Student: The target is antibiotic biosynthesis monooxygenase from Novosphingobium: MILVIGTFRIPPENLALALPLAERVVHATRAEDGCIAYSYAQDLLDPGLIHVSEKWRDRAALDAHFKTAHMQAWITERASLALHDRAIRVFESDEGVAV

The starting nanobody, numbered sequentially like the target, is: QVQLQESGGGLVQAGGSLRLSCAASGGTSSIYIMAWFRQAPGKAREFAAGINVEDGRTDYEDSVKGRFTISRDNAKNTMYLQMNSLKPEDTAVYYCAAIVPIRDERGGPVDFDEYWGKGTQVTVSS

Modelled complex:
Amino acid sequence: MILVIGTFRIPPENLALALPLAERVVHATRAEDGCIAYSYAQDLLDPGLIHVSEKWRDRAALDAHFKTAHMQAWITERASLALHDRAIRVFESDEGVAV
Amino acid sequence: QVQLQESGGGLVQAGGSLRLSCAASGGTSSIYIMAWFRQAPGKAREFAAGINVEDGRTDYEDSVKGRFTISRDNAKNTMYLQMNSLKPEDTAVYYCAAIVPIRDERGGPVDFDEYWGKGTQVTVSS
Repeated sequence: MILVIGTFRIPPENLALALPLAERVVHATRAEDGCIAYSYAQDLLDPGLIHVSEKWRDRAALDAHFKTAHMQAWITERASLALHDRAIRVFESDEGVAV
Repeated sequence: QVQLQESGGGLVQAGGSLRLSCAASGGTSSIYIMAWFRQAPGKAREFAAGINVEDGRTDYEDSVKGRFTISRDNAKNTMYLQMNSLKPEDTAVYYCAAIVPIRDERGGPVDFDEYWGKGTQVTVSS
């Protein structure tokens, strides 16, 4: 399985414009085949810092995700919102152990 | 590095038409999406139209749908925006954007970045 974990920044003044775009892509992505988990979250102490947490069944599912219409809309429409300082990593992993 | 040059802006009367061009150079084989954004005076830069370079899928902002047509000439690495039935509210600086994958060491896309042209002014008089 594939984990995608990290952060990106958006100027706080652009958050209101970003929220409806992010809601649409997150909602549609959670319905994809092979999407196990998909979340964007604002950091509690840093309003411009967005945490990314994704879990995919396999690499083929992640690759298919990048070809969807909702990802095309997200990456295009967000282009003017000054997303920056991306620090995102991809991991191959087992399911881990529940605690 | 992708470089973008817009052309075709100008002054036109309401109801008229213009065709914008965006010529891409440098690293153009990596471009995934090309798009037009516009910025009216005192407003944020907003999406107008986009085209996927690989499959030709297009997307439009609601206020331009049916009036604007985005297209691409793959051989020339040039994107076009045909703007018909122009209205005074279409007055803006129009920017070309190119969306390029950020890839990991295995060559898979993990995110996307953007490159911008300098913009071309479109003015629609009433």

Tutor: All structures and outcomes here come from computation, with nothing measured experimentally.

Student: What happens with tyrosine 32 to histidine, isoleucine 102 to arginine and phenylalanine 112 to leucine in the binder?

Tutor: Tyr32 hydrogen-bonds to target Phe66's backbone, Phe112 rests against that residue, and both touch target Ile75. Ile102 has no lasting contact. The mutant scores far below the start, with no reliable docking. Losing either large ring could be responsible.

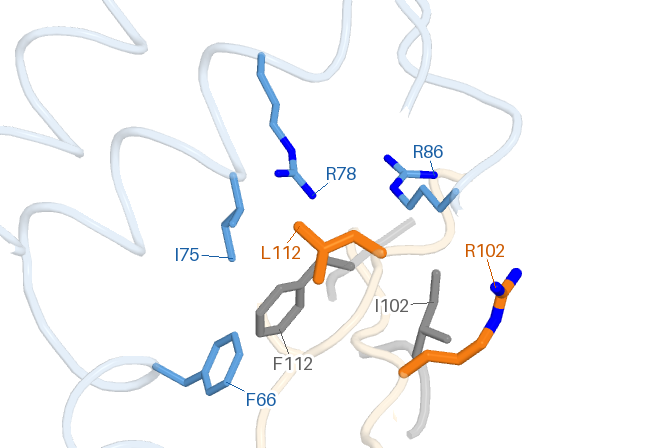
Phenylalanine 112 to leucine and isoleucine 102 to arginine near target Phe66 and Ile75, with old side chains gray, new ones orange and the target blue. Here and below, any dashes link polar atoms that lie close in one sampled model; the text goes by what most predictions agree on, which may be fewer bonds.

Student: And isoleucine 51 to serine, phenylalanine 112 to isoleucine and aspartate 113 to glutamine?

Tutor: Beside Phe112's contacts, Ile51 only grazes target Gln72, and Asp113 holds nothing steadily. These mutations are predicted to impair binding severely. Placement becomes uncertain, perhaps because isoleucine cannot replace a broad ring.

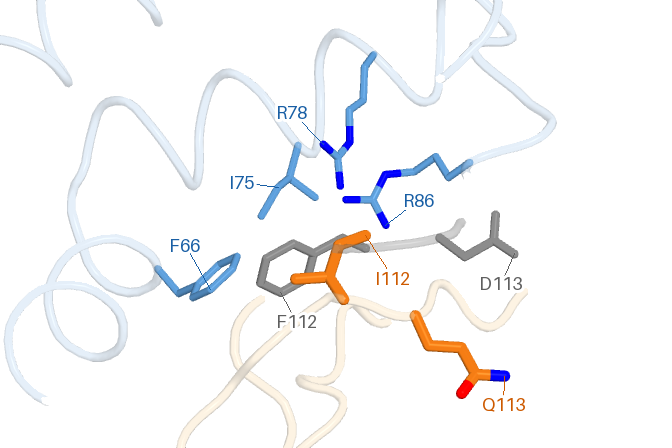
Phenylalanine 112 to isoleucine and aspartate 113 to glutamine near target Phe66 and Ile75.

Student: What about arginine 106 to glutamate, glycine 108 to alanine and phenylalanine 112 to leucine?

Tutor: Arg106 sits near the like-charged target Arg59, Gly108 has no steady partner, and Phe112 is as before. The set is predicted to be very harmful. No clear pose emerges, so any relief of repulsion apparently cannot offset the other mutations.

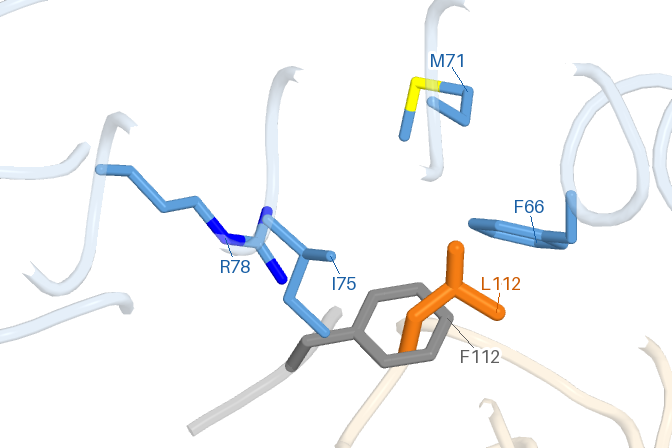
Phenylalanine 112 to leucine near target Phe66 and Ile75.

Student: Isoleucine 33 to leucine, asparagine 52 to tyrosine and aspartate 111 to glutamate?

Tutor: Ile33 lies against the target's Gln72, Ile75 and Thr76, Asn52 hydrogen-bonds to that glutamine, and Asp111 pairs with target Arg78 and Arg86. This scores below the start. Leu33 merely brushes the target, Tyr52 loses the hydrogen bond, and Glu111 keeps only its Arg78 salt bridge. Shape probably matters even when the chemistry is similar.

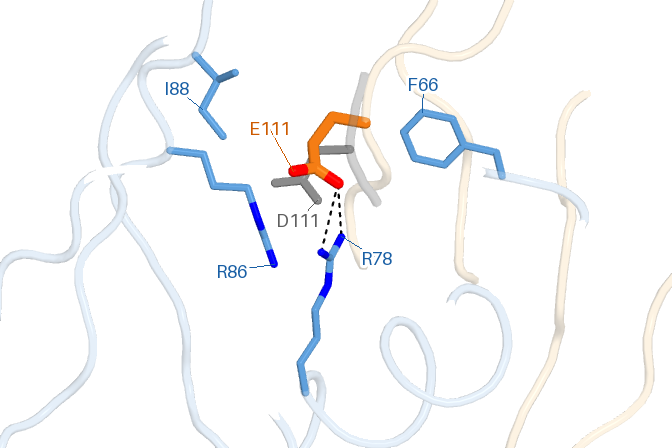
Aspartate 111 to glutamate near target Arg78 and Arg86.

Student: How about isoleucine 102 to alanine, phenylalanine 112 to methionine and aspartate 113 to phenylalanine?

Tutor: Only Phe112 has steady contacts, with target Phe66 and Ile75. Predicted binding diminishes sharply, and the complex is poorly defined. A flexible methionine may be a poor substitute for the ring.

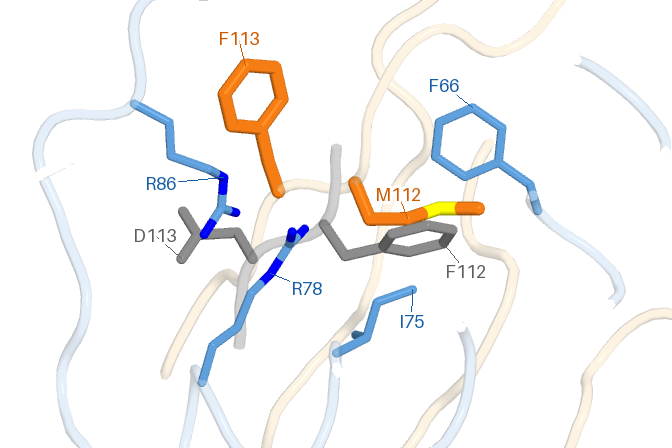
Phenylalanine 112 to methionine and aspartate 113 to phenylalanine near target Phe66 and Ile75.

Student: Alanine 35 to glycine, aspartate 111 to serine and phenylalanine 112 to tyrosine?

Tutor: Ala35 skims target Thr76, next to the contacts Asp111 and Phe112 make. The mutant scores below the start. Tyr112 preserves the ring's packing, but Gly35 loses touch and Ser111 trades both salt bridges for a hydrogen bond to target Arg86. The lost charge may explain the drop.

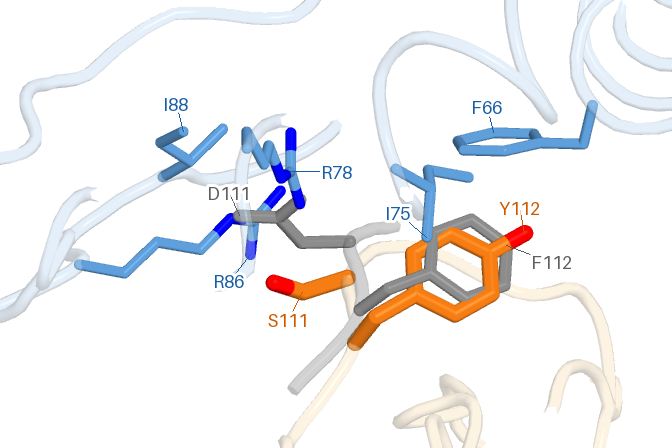
Phenylalanine 112 to tyrosine and aspartate 111 to serine near target Phe66, Ile75 and Arg86.

Student: What of arginine 57 to isoleucine, glycine 108 to tyrosine and valine 110 to alanine?

Tutor: Arg57 touches target Ala69 and hydrogen-bonds to target Gln72. Gly108 is unengaged, and Val110 grazes the target's Phe66 and Val90. Together these are predicted to improve binding, making this the current lead. Ile57 gives up the arginine's contacts, but Tyr108 settles against the target's Arg59, Leu62 and Val90 and hydrogen-bonds to its Glu92. Ala110's backbone bonds to target Arg86. The newly covered surface is a plausible cause, though no mutation is isolated.

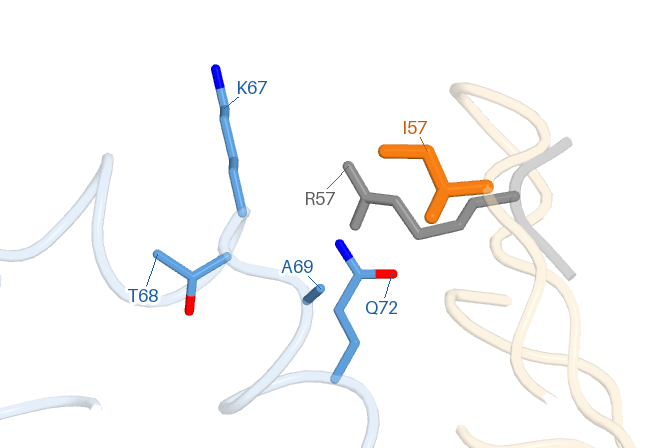
Arginine 57 to isoleucine near target Ala69 and Gln72.

Student: From there, tyrosine 108 to leucine, aspartate 111 to leucine and glutamate 114 to tyrosine?

Tutor: Tyr108 covers that patch, Asp111 now pairs only with target Arg86, and Glu114 touches target Ala79. The combination is predicted to be harmful. Both leucines still pack, but the hydrogen bond to target Glu92 and the salt bridge disappear. Tyr114's new hydrogen bonds to target Ile75 and Arg78 apparently do not compensate.

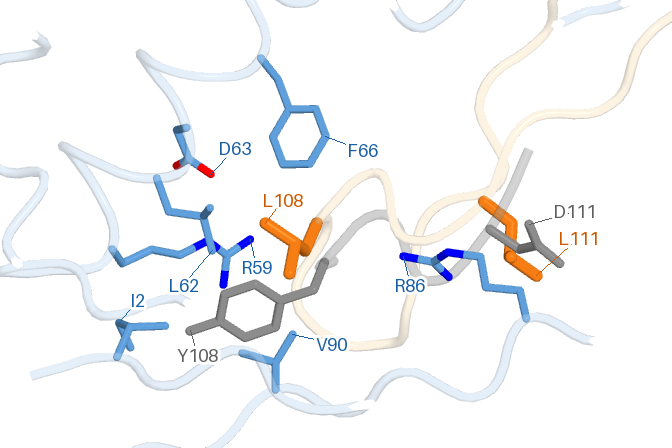
Tyrosine 108 to leucine and aspartate 111 to leucine near target Leu62, Arg86 and Val90.

Student: Asparagine 52 to serine alone?

Tutor: Asn52 presses against target Gln72 and hydrogen-bonds to it. The mutation is predicted to boost binding and joins the current lead. Serine keeps the bond, while binder Ile33 regains target Ile75 and binder Glu54 forms a salt bridge with target Lys67. A smaller side chain may let the loops settle closer.

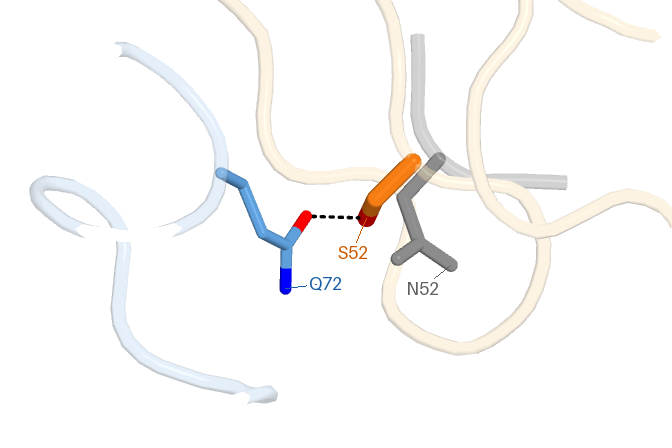
Asparagine 52 to serine beside target Gln72.

Student: And glutamate 54 to valine?

Tutor: Glu54 supplies that bridge to target Lys67. This mutant scores far below the current lead. Valine makes no lasting contact, and binder Tyr32 slips off target Ile75, suggesting that the charge pair helps seat the binder.

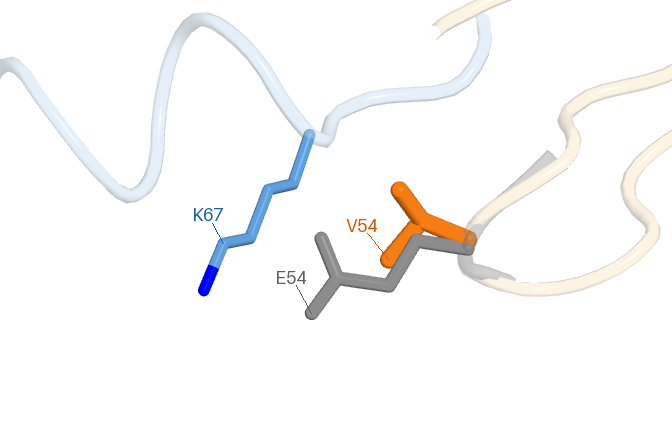
Glutamate 54 to valine beside target Lys67.

Student: Phenylalanine 112 to lysine?

Tutor: The ring still lies against target Phe66 and Ile75. Replacing it is predicted to impair binding greatly, leaving no dependable pose. A positive charge probably suits neither this hydrophobic patch nor the nearby target Arg78.

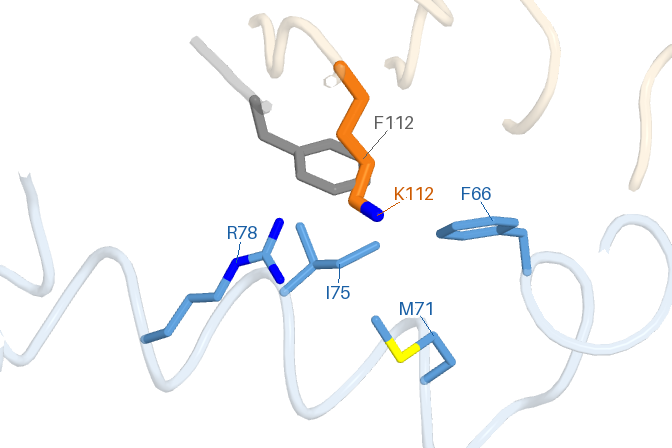
Phenylalanine 112 to lysine near target Phe66, Ile75 and Arg78.

Student: Isoleucine 99 to leucine?

Tutor: Ile99 nestles against target Ile75 and Thr76. The swap is predicted to be very harmful. Leucine scarcely reaches the target, the binder shifts, and its Tyr32 loses its contacts. Isoleucine's branching near the backbone seems important to the fit.

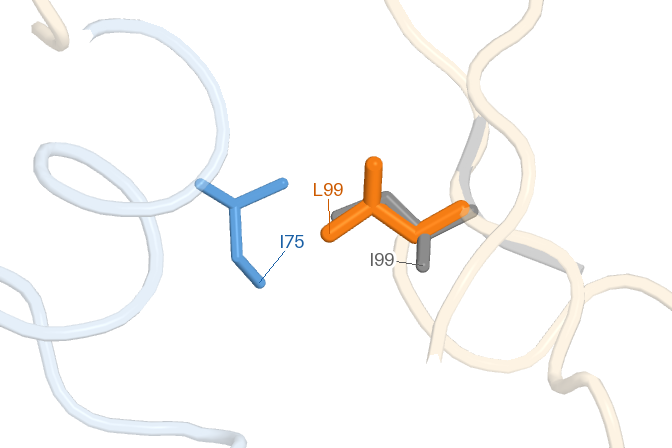
Isoleucine 99 to leucine beside target Ile75.

Student: Tyrosine 32 to asparagine, valine 100 to threonine and proline 109 to lysine?

Tutor: Tyr32 engages the target's Phe66, Gln72 and Ile75, Pro109 also touches that phenylalanine, and Val100 has no steady partner. The mutant scores far below the current lead and cannot be placed reliably. Polar replacements may strip needed hydrophobic packing.

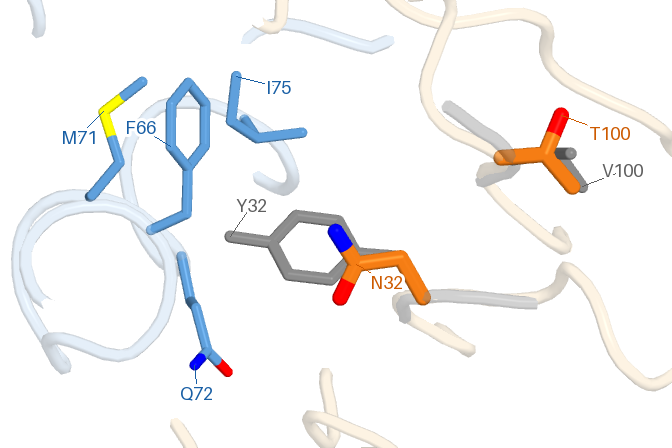
Tyrosine 32 to asparagine and valine 100 to threonine near target Phe66 and Ile75.

Student: Aspartate 55 to leucine, proline 109 to tyrosine and alanine 110 to threonine?

Tutor: Asp55 brushes target Lys67 and Gln72, Pro109 touches target Phe66, and Ala110's backbone bonds to target Arg86. These are predicted to be helpful, and the current lead takes all three. Leu55 leans on the lysine, Tyr109 meets the phenylalanine, and Thr110 keeps the backbone bond. Extra hydrophobic contact may be the reason, but the credit cannot be divided.

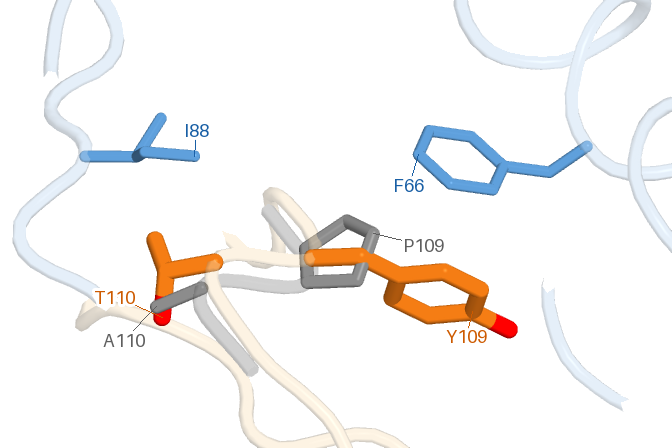
Proline 109 to tyrosine and alanine 110 to threonine near target Phe66 and Ile88.

Student: Isoleucine 99 to asparagine, phenylalanine 112 to leucine and glutamate 114 to valine?

Tutor: Ile99 and Phe112 both contact target Ile75, and Glu114 touches target Ala79. Binding is predicted to diminish steeply. No convincing arrangement remains, possibly because two central hydrophobic contacts change together.

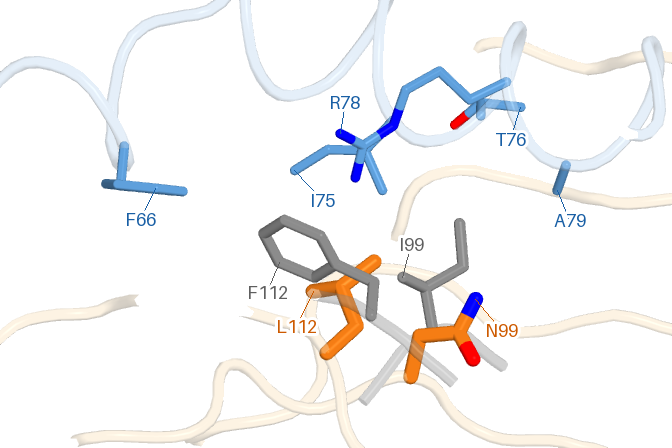
Phenylalanine 112 to leucine and isoleucine 99 to asparagine near target Phe66 and Ile75.

Student: Isoleucine 99 to aspartate, tyrosine 108 to methionine and phenylalanine 112 to leucine?

Tutor: Ile99 and Phe112 share target Ile75, while Tyr108 reaches from target Leu62 to Glu92. This scores far below the current lead, with its docking unresolved. Burying a charge and removing two rings could each contribute.

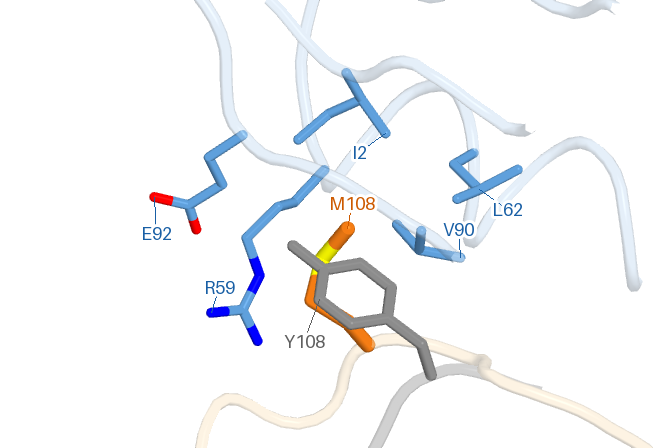
Tyrosine 108 to methionine near target Leu62, Val90 and Glu92.

Student: Which design is best overall?

Tutor: The current lead, carrying Ser52, Leu55, Ile57, Tyr108, Tyr109 and Thr110. It scores far above the start, with a confidently predicted interface: QVQLQESGGGLVQAGGSLRLSCAASGGTSSIYIMAWFRQAPGKAREFAAGISVELGITDYEDSVKGRFTISRDNAKNTMYLQMNSLKPEDTAVYYCAAIVPIRDERGYYTDFDEYWGKGTQVTVSS

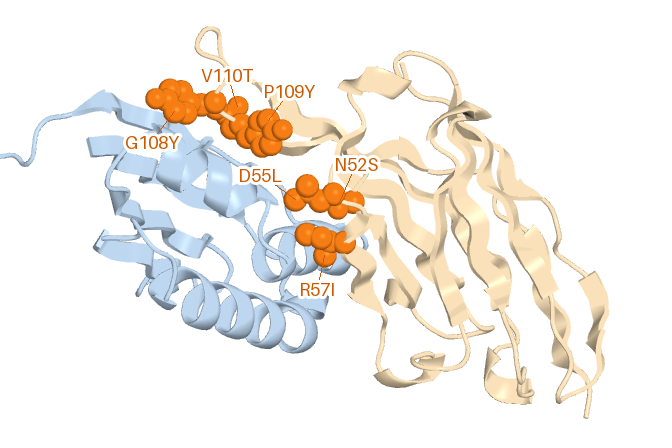
The whole final complex, with the target pale blue, the binder pale orange and side chains that differ from the start as orange spheres.

Student: What does this target want from a binder?

Tutor: The predictions favor hydrophobic cover over the target's Phe66 and Ile75, supplied by binder Tyr32, Ile33, Ile99, Tyr109 and Phe112. Position 99 prefers isoleucine even to leucine, and 112 retains a clear pose only with an aromatic ring among the residues tried.

Around that center, they favor a small hydrogen-bonding residue at binder position 52 for target Gln72, and an acid at 54 for target Lys67. Asp111 facing target Arg86 and Tyr108 spanning target Leu62, Val90 and Glu92 also look useful, though neither is tested alone. Avoid charge in the hydrophobic center, removing its rings, and giving up the flanking salt bridges.